# Substitutions in a nanobody against an ANTAR domain

How do you cover oily side chains without stranding the charged ones beside them? That is the problem at this site on an ANTAR domain-containing protein from Paeniglutamicibacter sulfureus, where helices and loops present leucines and aromatic rings among arginine, lysine and glutamate. Burying nonpolar surface is usually favorable, but a polar group that loses its water needs another partner.

All structures and binding outcomes here are computational estimates, and none has been measured.

Target sequence: MREALASRDVIGQAKGILVERYKLTAAEAFTLLAQASSRSNIKLVNVAGHLANTGNFPSPEPSSASV

Starting nanobody (VHH): QVQLVESGGGLVQAGGSLRLSCAASGRIDSHYMMGWFRQAPGKEREIVGAILLINGRTYYADSVRGRVTISRDYAQNTVYLQMNSLKPEDTAVYYCAAQDLLELSGEVDEKYFDYWGQGTQVTVSS

The two are predicted to dock like this:
């Protein structure tokens, strides 16, 4: 119960960021999250968490010194 | 990666109309924002307008509001800029640009657009 509510809360936060940033509906914001999740192979809740914490979608490539 | 090619530029008399096209090669899915920019001689490049492909929402700069319309053709992977009531001040090179919203947290600002066409000249004679 607590974990499911926490996951829904972070997804809601991420949707809110996209709604404000791009003036989307909540459904459209969810579509962007889902596309980012699908493209990166990162679970939706983790994409949402990354967006909420950093303001950006996660990179599909490792960000460490992979020059 | 996205390659953009503008077309439809040319010479037109003041008061006339012109439609510019931006053909994209490669993938421009619903998560792209497409923009039109212009640069007149001796001036900085400026936004003309933008369109969110996810929902078709458009933005227009105040200098062109009411005179331009941005639209898209899903089937041909093409975005258009319809310009009406053209003025000599609209003379510029017009650029099509794109940003992938999944890679950038960008706004309608040229620094967030990663993909640019070579531009098409529009000349409005008085």
């Amino acid at each position: 119960m607590r974990e499911a509510l926490a996951s829904r809360d972070v997804i809601g936060q991420a949707k809110g960021i996209l709604v404000e940033r791009y003036k989307l509906t909540a459904a459209e914001a969810f579509t962007l999250l889902a596309q980012a999740s699908s493209r990166s192979n990162i679970k939706l809740v983790n994409v949402a968490g990354h967006l909420a914490n950093t303001g950006n979608f996660p990179s599909p490539e490792p960000s460490s010194a992979s020059v | 990666q996205v390659q953009l090619v503008e077309s439809g530029g040319g010479l037109v008399q003041a008061g006339g109309s012109l439609r510019l096209s931006c053909a994209a090669s490669g993938r421009i899915d619903s998560h792209y924002m497409m923009g039109w920019f212009r640069q007149a001689p001796g001036k900085e490049r400026e936004i003309v307008g933008a369109i969110l492909l996810i929902n078709g929402r458009t933005y227009y700069a105040d200098s062109v509001r009411g005179r331009v319309t941005i639209s898209r053709d899903y089937a041909q992977n093409t975005v258009y800029l319809q310009m009406n009531s053209l003025k000599p001040e609209d003379t510029a090179v017009y650029y099509c640009a794109a940003q992938d919203l999944l890679e950038l947290s960008g706004e309608v600002d040229e620094k967030y657009f990663d993909y640019w066409g070579q531009g098409t000249q529009v000349t409005v004679s008085s």

Numbering is sequential along each chain and follows no antibody scheme. Substitutions are always in the nanobody. Each round is compared with the reference, the best design so far, which changes only when a variant ranks higher.

## Round 1: Ser105→Thr

Ser105 in CDR3 only grazes the target's Arg21, Tyr22 and Asn56. With threonine, predicted binding is about the same. The new residue makes a backbone hydrogen bond to Tyr22, but this and the added methyl bring no evident gain, so serine stays.

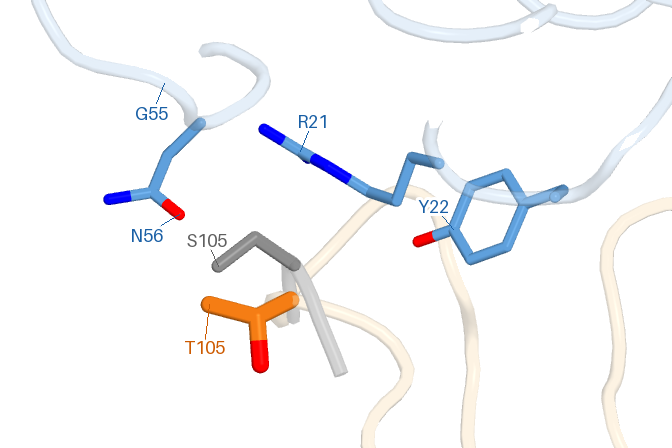
Ser105→Thr near the target's Arg21, Tyr22 and Asn56, with the old side chain gray, the new one orange and target residues blue. These views use one predicted model apiece and draw its polar contacts as dashes; the text counts only contacts that most of the models share.

## Round 2: Arg57→Trp

The nanobody's Arg57, in CDR2, lies against the target's Lys23 and hydrogen-bonds to its backbone. The tryptophan variant ranks lower and has no reliably modelled pose. A rigid ring system may be unable to follow the path of arginine's long, flexible chain.

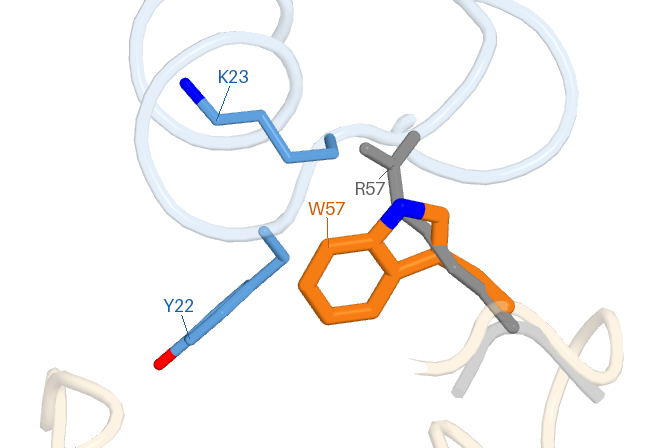
Arg57→Trp beside the target's Tyr22 and Lys23.

## Round 3: Leu102→Met

Leu102 in CDR3 nestles among the target's Gln35, Ala36, Arg39 and Phe57. Methionine weakens predicted binding, and its placement is uncertain. Both side chains are hydrophobic, so the likely difference is shape: branched leucine may fill this spot better than a floppier, unbranched chain.

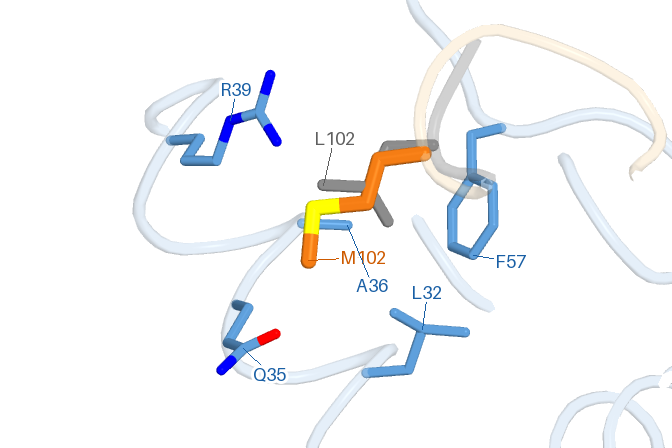
Leu102→Met among the target's Leu32, Gln35, Ala36, Arg39 and Phe57.

## Round 4: Leu101→Thr and Ser105→Asp

In CDR3, Leu101 rests against the target's Tyr22, while Ser105 brushes Arg21, Tyr22 and Asn56. The pair comes out behind in the prediction, without a dependable pose. Threonine offers the ring less nonpolar surface, and aspartate is costly to pull out of water. Either could be responsible.

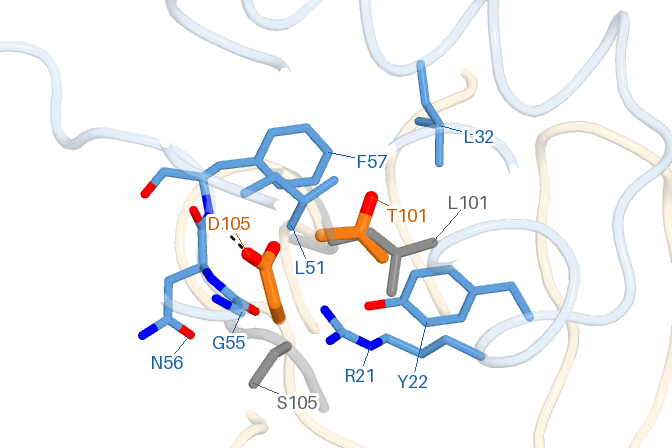
Leu101→Thr and Ser105→Asp, with target residues including Arg21, Tyr22, Leu32 and Asn56.

## Round 5: Leu101→Ile

Leu101, the contact with the target's Tyr22, now changes alone. Predicted affinity is essentially unchanged. Isoleucine keeps that contact and also reaches the target's Leu32, suggesting that either branched hydrophobe can do the job. The reference retains leucine.

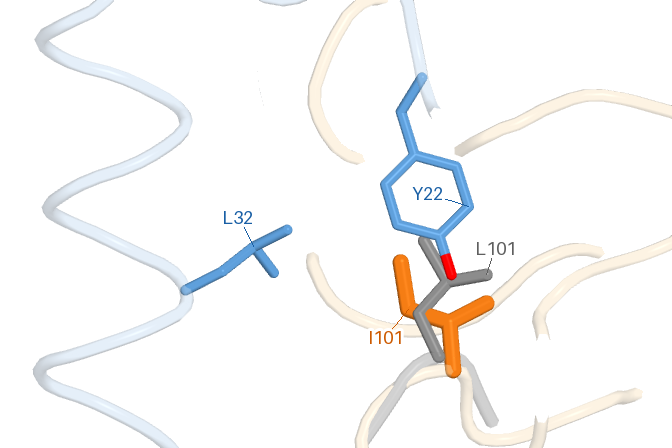
Leu101→Ile next to the target's Tyr22 and Leu32.

## Round 6: Ser30→Gly

Ser30 in CDR1 hydrogen-bonds to the target's Gln35. Glycine ranks about level with the reference and is not adopted. Removing the hydroxyl at no apparent cost hints that the bond is worth little, although this variant's pose is too uncertain to confirm that.

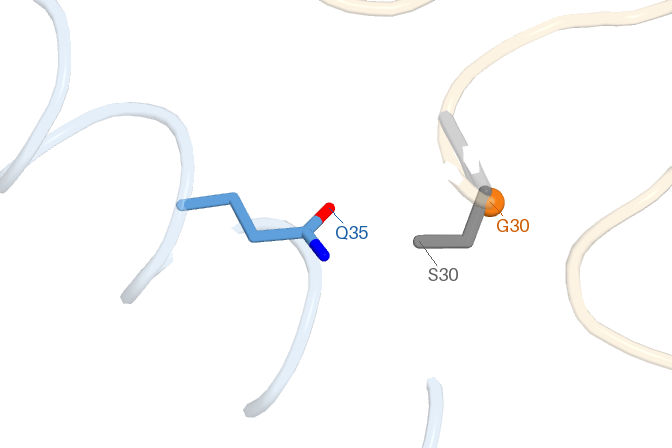
Ser30→Gly beside the target's Gln35.

## Round 7: His31→Thr

His31, also in CDR1, leans on the target's Gln35. Threonine leaves predicted binding roughly where it was. It touches the target's Leu32 and Gln35 and hydrogen-bonds to Arg39, whose salt bridge with the nanobody's Glu103 gives way to one with Asp29. This looks like an even trade of partners, and histidine stays.

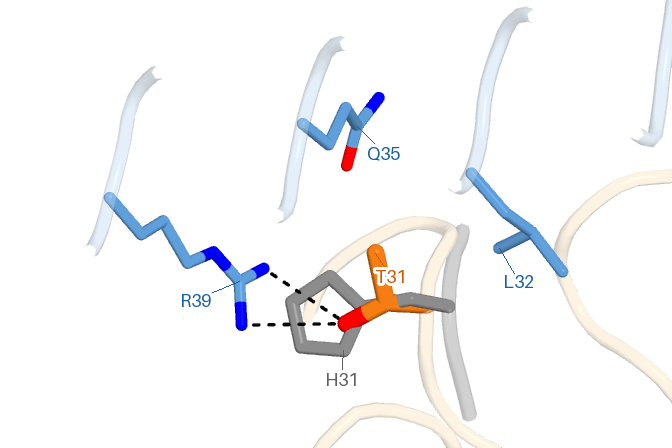
His31→Thr with the target's Leu32, Gln35 and Arg39.

## Round 8: Glu103→Asp

Glu103 in CDR3 forms a salt bridge with the target's Arg39. Shortening it to aspartate is neutral in the prediction. The bridge survives, and the nanobody's Gly106 gains a backbone hydrogen bond to the target's Tyr22. Either acid seems able to reach the flexible arginine, and glutamate is kept.

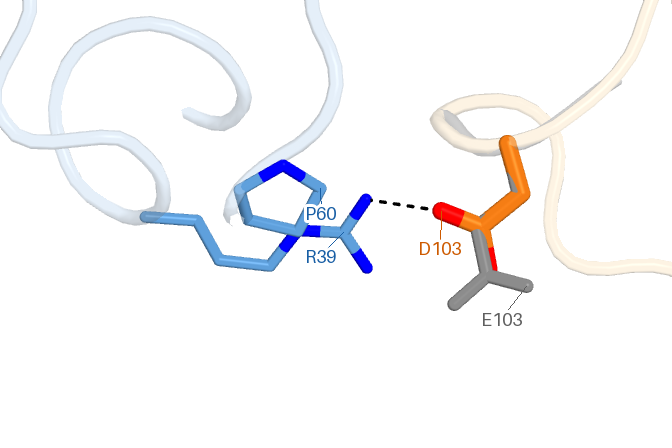
Glu103→Asp near the target's Arg39 and Pro60.

## Round 9: Asn55→Ser

The nanobody's Asn55, in CDR2, sits against the target's Glu28 and hydrogen-bonds to it. Serine comes out ahead in the prediction and enters the reference.

It makes only glancing contact with the target's Leu24 and Glu28, so the design improves while giving up a hydrogen bond. Perhaps the smaller residue lets the loop settle: its neighbor Ile54 subsequently touches Leu24 as well.

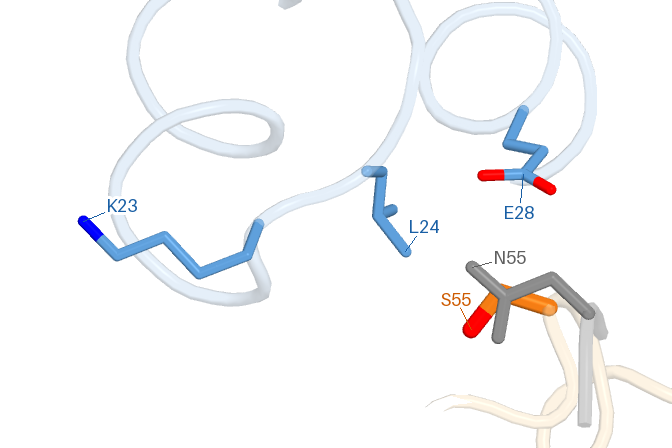
Asn55→Ser near the target's Lys23, Leu24 and Glu28.

## Round 10: Ile54→Thr and Leu101→Ile

Ile54 in CDR2 covers the target's Leu24, Glu28, Thr31 and Leu32, and Leu101 meets Tyr22. Together these substitutions lower predicted affinity, and no trustworthy pose emerges. Since Ile101 is tolerated in round 5, albeit on an earlier reference, suspicion falls on Thr54, which brings a smaller, more polar side chain to a partly oily patch.

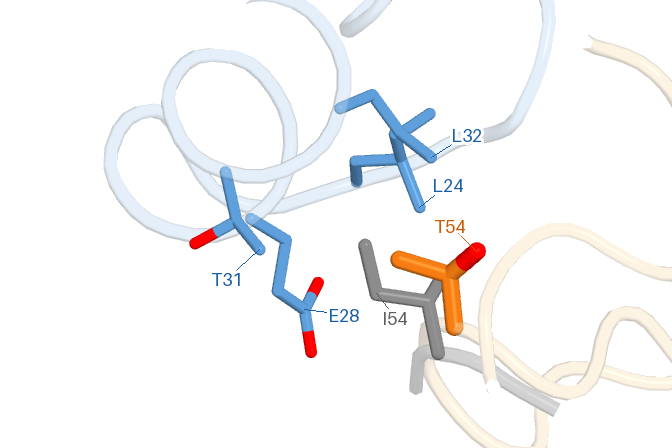
Ile54→Thr facing the target's Leu24, Glu28, Thr31 and Leu32.

## Round 11: Ser30→Asn

Ser30, the hydrogen-bonding partner of the target's Gln35, is this time replaced by an amide. The ranking hardly moves, and serine remains. Asparagine preserves the bond, but with glycine scoring no differently either, this position appears to ask little of its side chain.

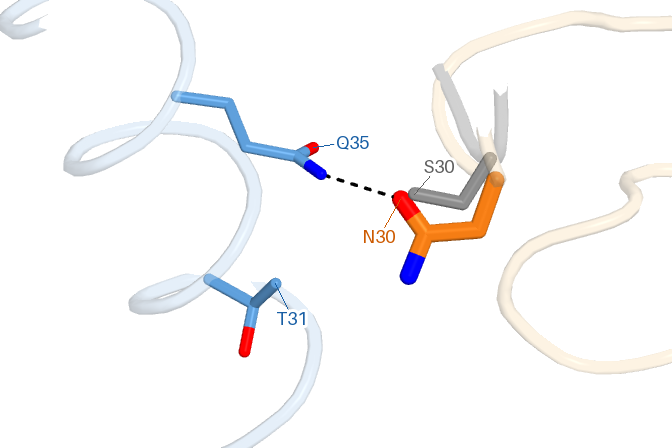
Ser30→Asn near the target's Thr31 and Gln35.

## Round 12: Leu104→Ser

Leu104 in CDR3 only skims the target's Tyr22. Predicted binding is stronger with serine, which is carried forward alongside Ser55. The new residue just brushes the target's Asn56, so contacts do not explain the gain. Possibly a largely exposed position is better served by a small polar group.

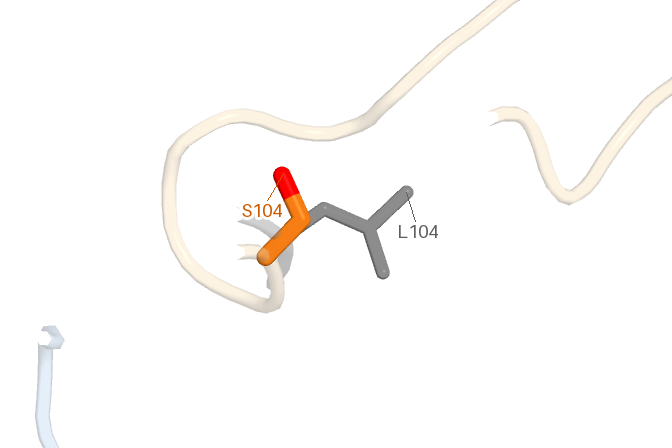
Leu104→Ser, with no target residue close enough to be drawn.

## Round 13: Glu107→Gly

Glu107 in CDR3 has no persistent contact with the target. With glycine, the design ranks much lower.

Gly107 comes lightly against the target's Arg21 and Tyr22, and CDR2 rearranges. The nanobody's Leu52 moves from Tyr22 to the target's Leu24, its Ser55 engages the target's Glu28, and its Arg57 stops packing against Lys23. A residue outside the interface may thus influence how the whole binder sits, perhaps through loop flexibility or charge.

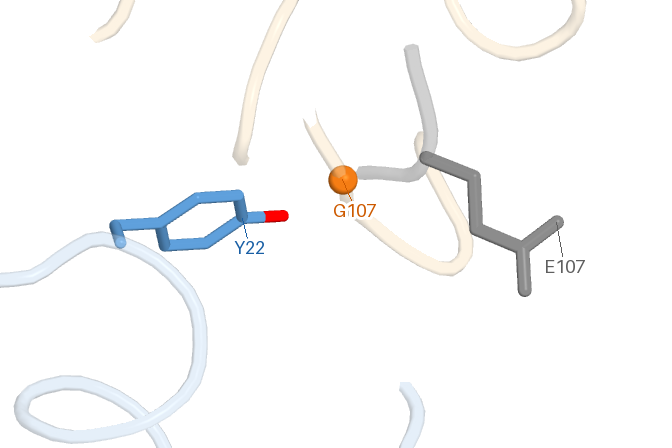
Glu107→Gly near the target's Tyr22.

## Round 14: Ser55→Glu

The nanobody's Ser55 lies just within reach of the target's Leu24 and Glu28. Glutamate is expected to hurt badly, and the complex cannot be modelled with confidence. Repulsion from Glu28 is a natural explanation, and extra bulk may add to it, given that serine also outranks asparagine here.

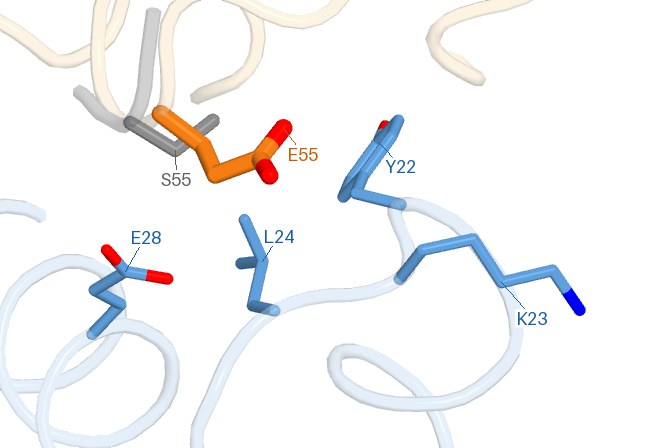
Ser55→Glu with the target's Tyr22, Lys23, Leu24 and Glu28.

## Round 15: Ser105→Leu and Glu107→Gly

Ser105 makes faint contact with the target's Arg21 and Tyr22, and Glu107 has no steady partner. With both replaced, predicted affinity is far higher, and the pair joins the reference.

Leu105 settles among the target's Leu18, Tyr22, Leu51, Asn56 and Phe57, making backbone hydrogen bonds to Tyr22 and Asn56. Tyr22 also gains packing from the nanobody's Met33 and a backbone hydrogen bond from Gly106. Gly107 has no lasting contact.

Leucine appears to fill a hydrophobic pocket that serine and threonine leave unused. Because Gly107 alone ranks much lower on the same reference, the gain depends on Leu105. Whether glycine helps the loop accommodate it is unknown, as Leu105 is never tested with Glu107.

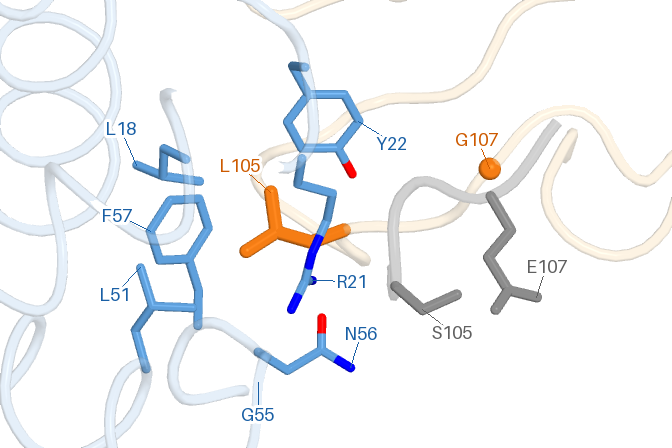
Ser105→Leu and Glu107→Gly, with target residues including Leu18, Tyr22, Leu51, Asn56 and Phe57.

## Round 16: Leu52→Tyr and Leu105→Phe

Leu52 in CDR2 touches the target's Tyr22, and Leu105 occupies the pocket beside that ring. The doubly aromatic variant falls far behind in the prediction and yields no credible pose. Crowding around Tyr22 is plausible, but the loss cannot be assigned to either ring individually.

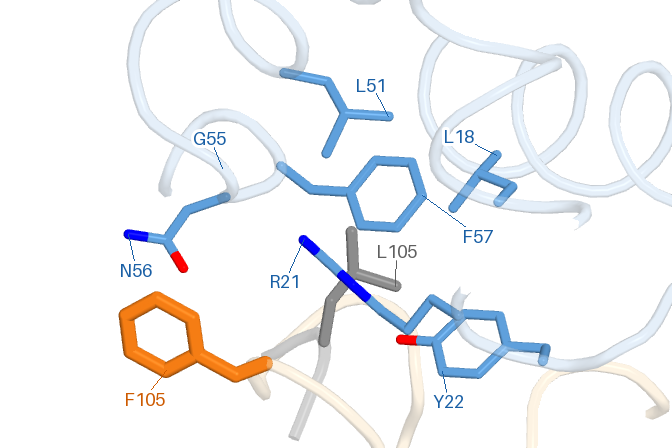
Leu105→Phe among target residues including Leu18, Tyr22, Leu51 and Phe57.

## Round 17: Asp109→Glu

Asp109 in CDR3 makes no sustained contact with the target. Predicted binding is much the same with glutamate. It too stays clear of the target and carries the same charge, so little change would be expected. Aspartate stays.

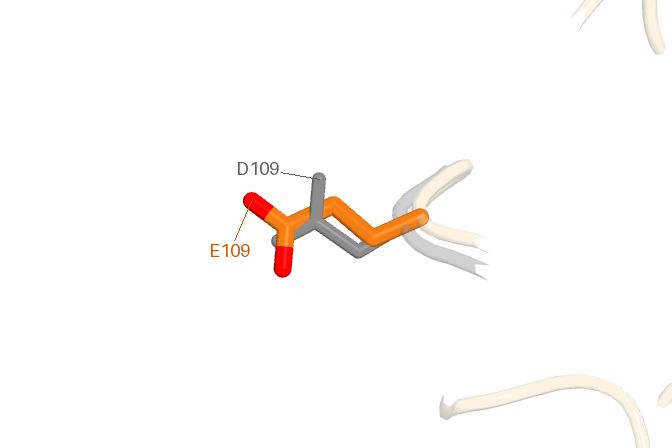
Asp109→Glu, with no target residue near enough to show.

## Round 18: Arg57→Leu and Gly106→Phe

In the reference, the nanobody's Arg57 lies along the target's Lys23, and Gly106 makes a backbone hydrogen bond to Tyr22. Replacing both gives far weaker predicted binding.

Leu57 still touches Lys23, and Phe106 presses against the target's Arg21 and Tyr22, but the backbone bond at 106 disappears. Met33 also loses Tyr22, while Leu105 loses its contact with the target's Leu18 and its bond to Asn56. The new ring may pry CDR3 from its seat, although losing the arginine could contribute too.

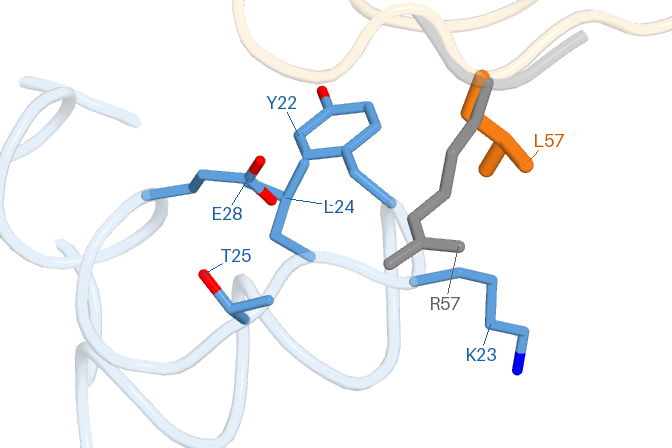
Arg57→Leu near the target's Tyr22, Lys23, Leu24 and Glu28.

## Round 19: Ile54→Phe

Ile54 spans the target's Leu24, Glu28, Thr31 and Leu32. Phenylalanine ranks far lower. It keeps Leu24 and Glu28 but loses Thr31 and Leu32, and the nanobody's Gly106 no longer hydrogen-bonds to the target's Tyr22. A new salt bridge from the nanobody's Arg57 to Glu28 does not compensate. The flat ring probably fits poorly where a compact, branched chain sits well.

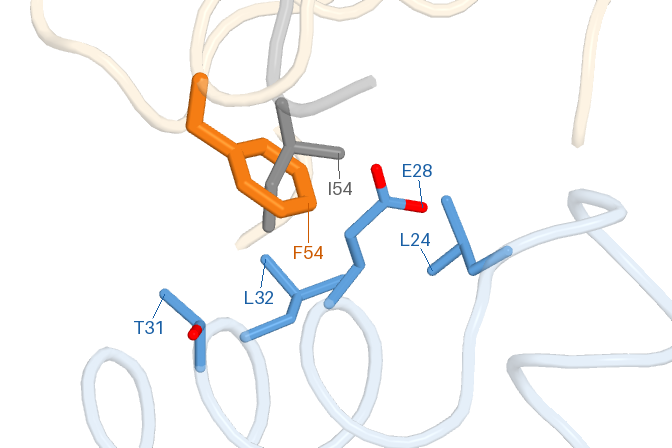
Ile54→Phe against the target's Leu24, Glu28, Thr31 and Leu32.

## The resulting design

The best design overall is the one from round 15, carrying Asn55→Ser, Leu104→Ser, Ser105→Leu and Glu107→Gly. Its predicted binding is far stronger than that of the start, with moderate confidence in the modelled interface.

Final sequence: QVQLVESGGGLVQAGGSLRLSCAASGRIDSHYMMGWFRQAPGKEREIVGAILLISGRTYYADSVRGRVTISRDYAQNTVYLQMNSLKPEDTAVYYCAAQDLLESLGGVDEKYFDYWGQGTQVTVSS

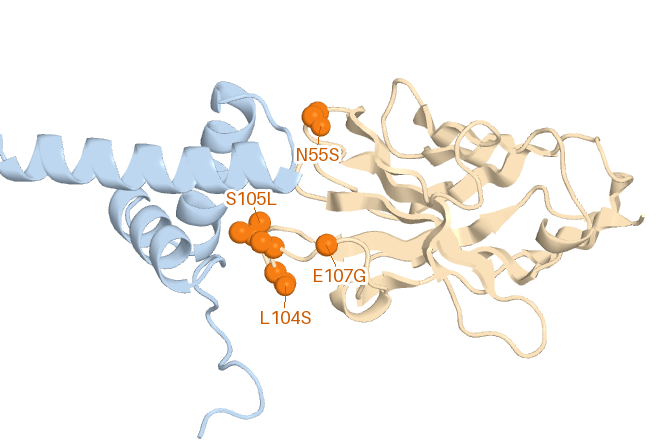
The whole final complex, with the target pale blue, the nanobody pale orange and side chains that differ from the start as orange spheres.

## What this target wants from a binder

The predictions favor branched aliphatic side chains at the main packing positions. Leu105, tested together with Gly107, fills the pocket lined by the target's Leu18, Tyr22, Leu51 and Phe57. Leu102 sits between the target's Leu32, Ala36, Arg39 and Phe57, and Ile54 covers its Leu24, Thr31 and Leu32. The nanobody's Met33, Leu52 and either leucine or isoleucine at 101 surround Tyr22, with the backbone of 105 and Gly106 adding hydrogen bonds.

Around that core, the models pair the target's Arg39 with the nanobody's Asp100 and either acid at 103. They favor serine at nanobody positions 55 and 104 and keeping arginine at 57, while positions 30, 31 and 109 tolerate the substitutions tried.

The predictions argue against glutamate at nanobody position 55, next to the target's Glu28, against methionine at 102, and against Gly107 without Leu105. Every variant that introduces an aromatic ring also ranks lower, though only those at 54 and 57 are tested alone. On this surface, a close fit appears to matter more than added bulk or an extra polar contact.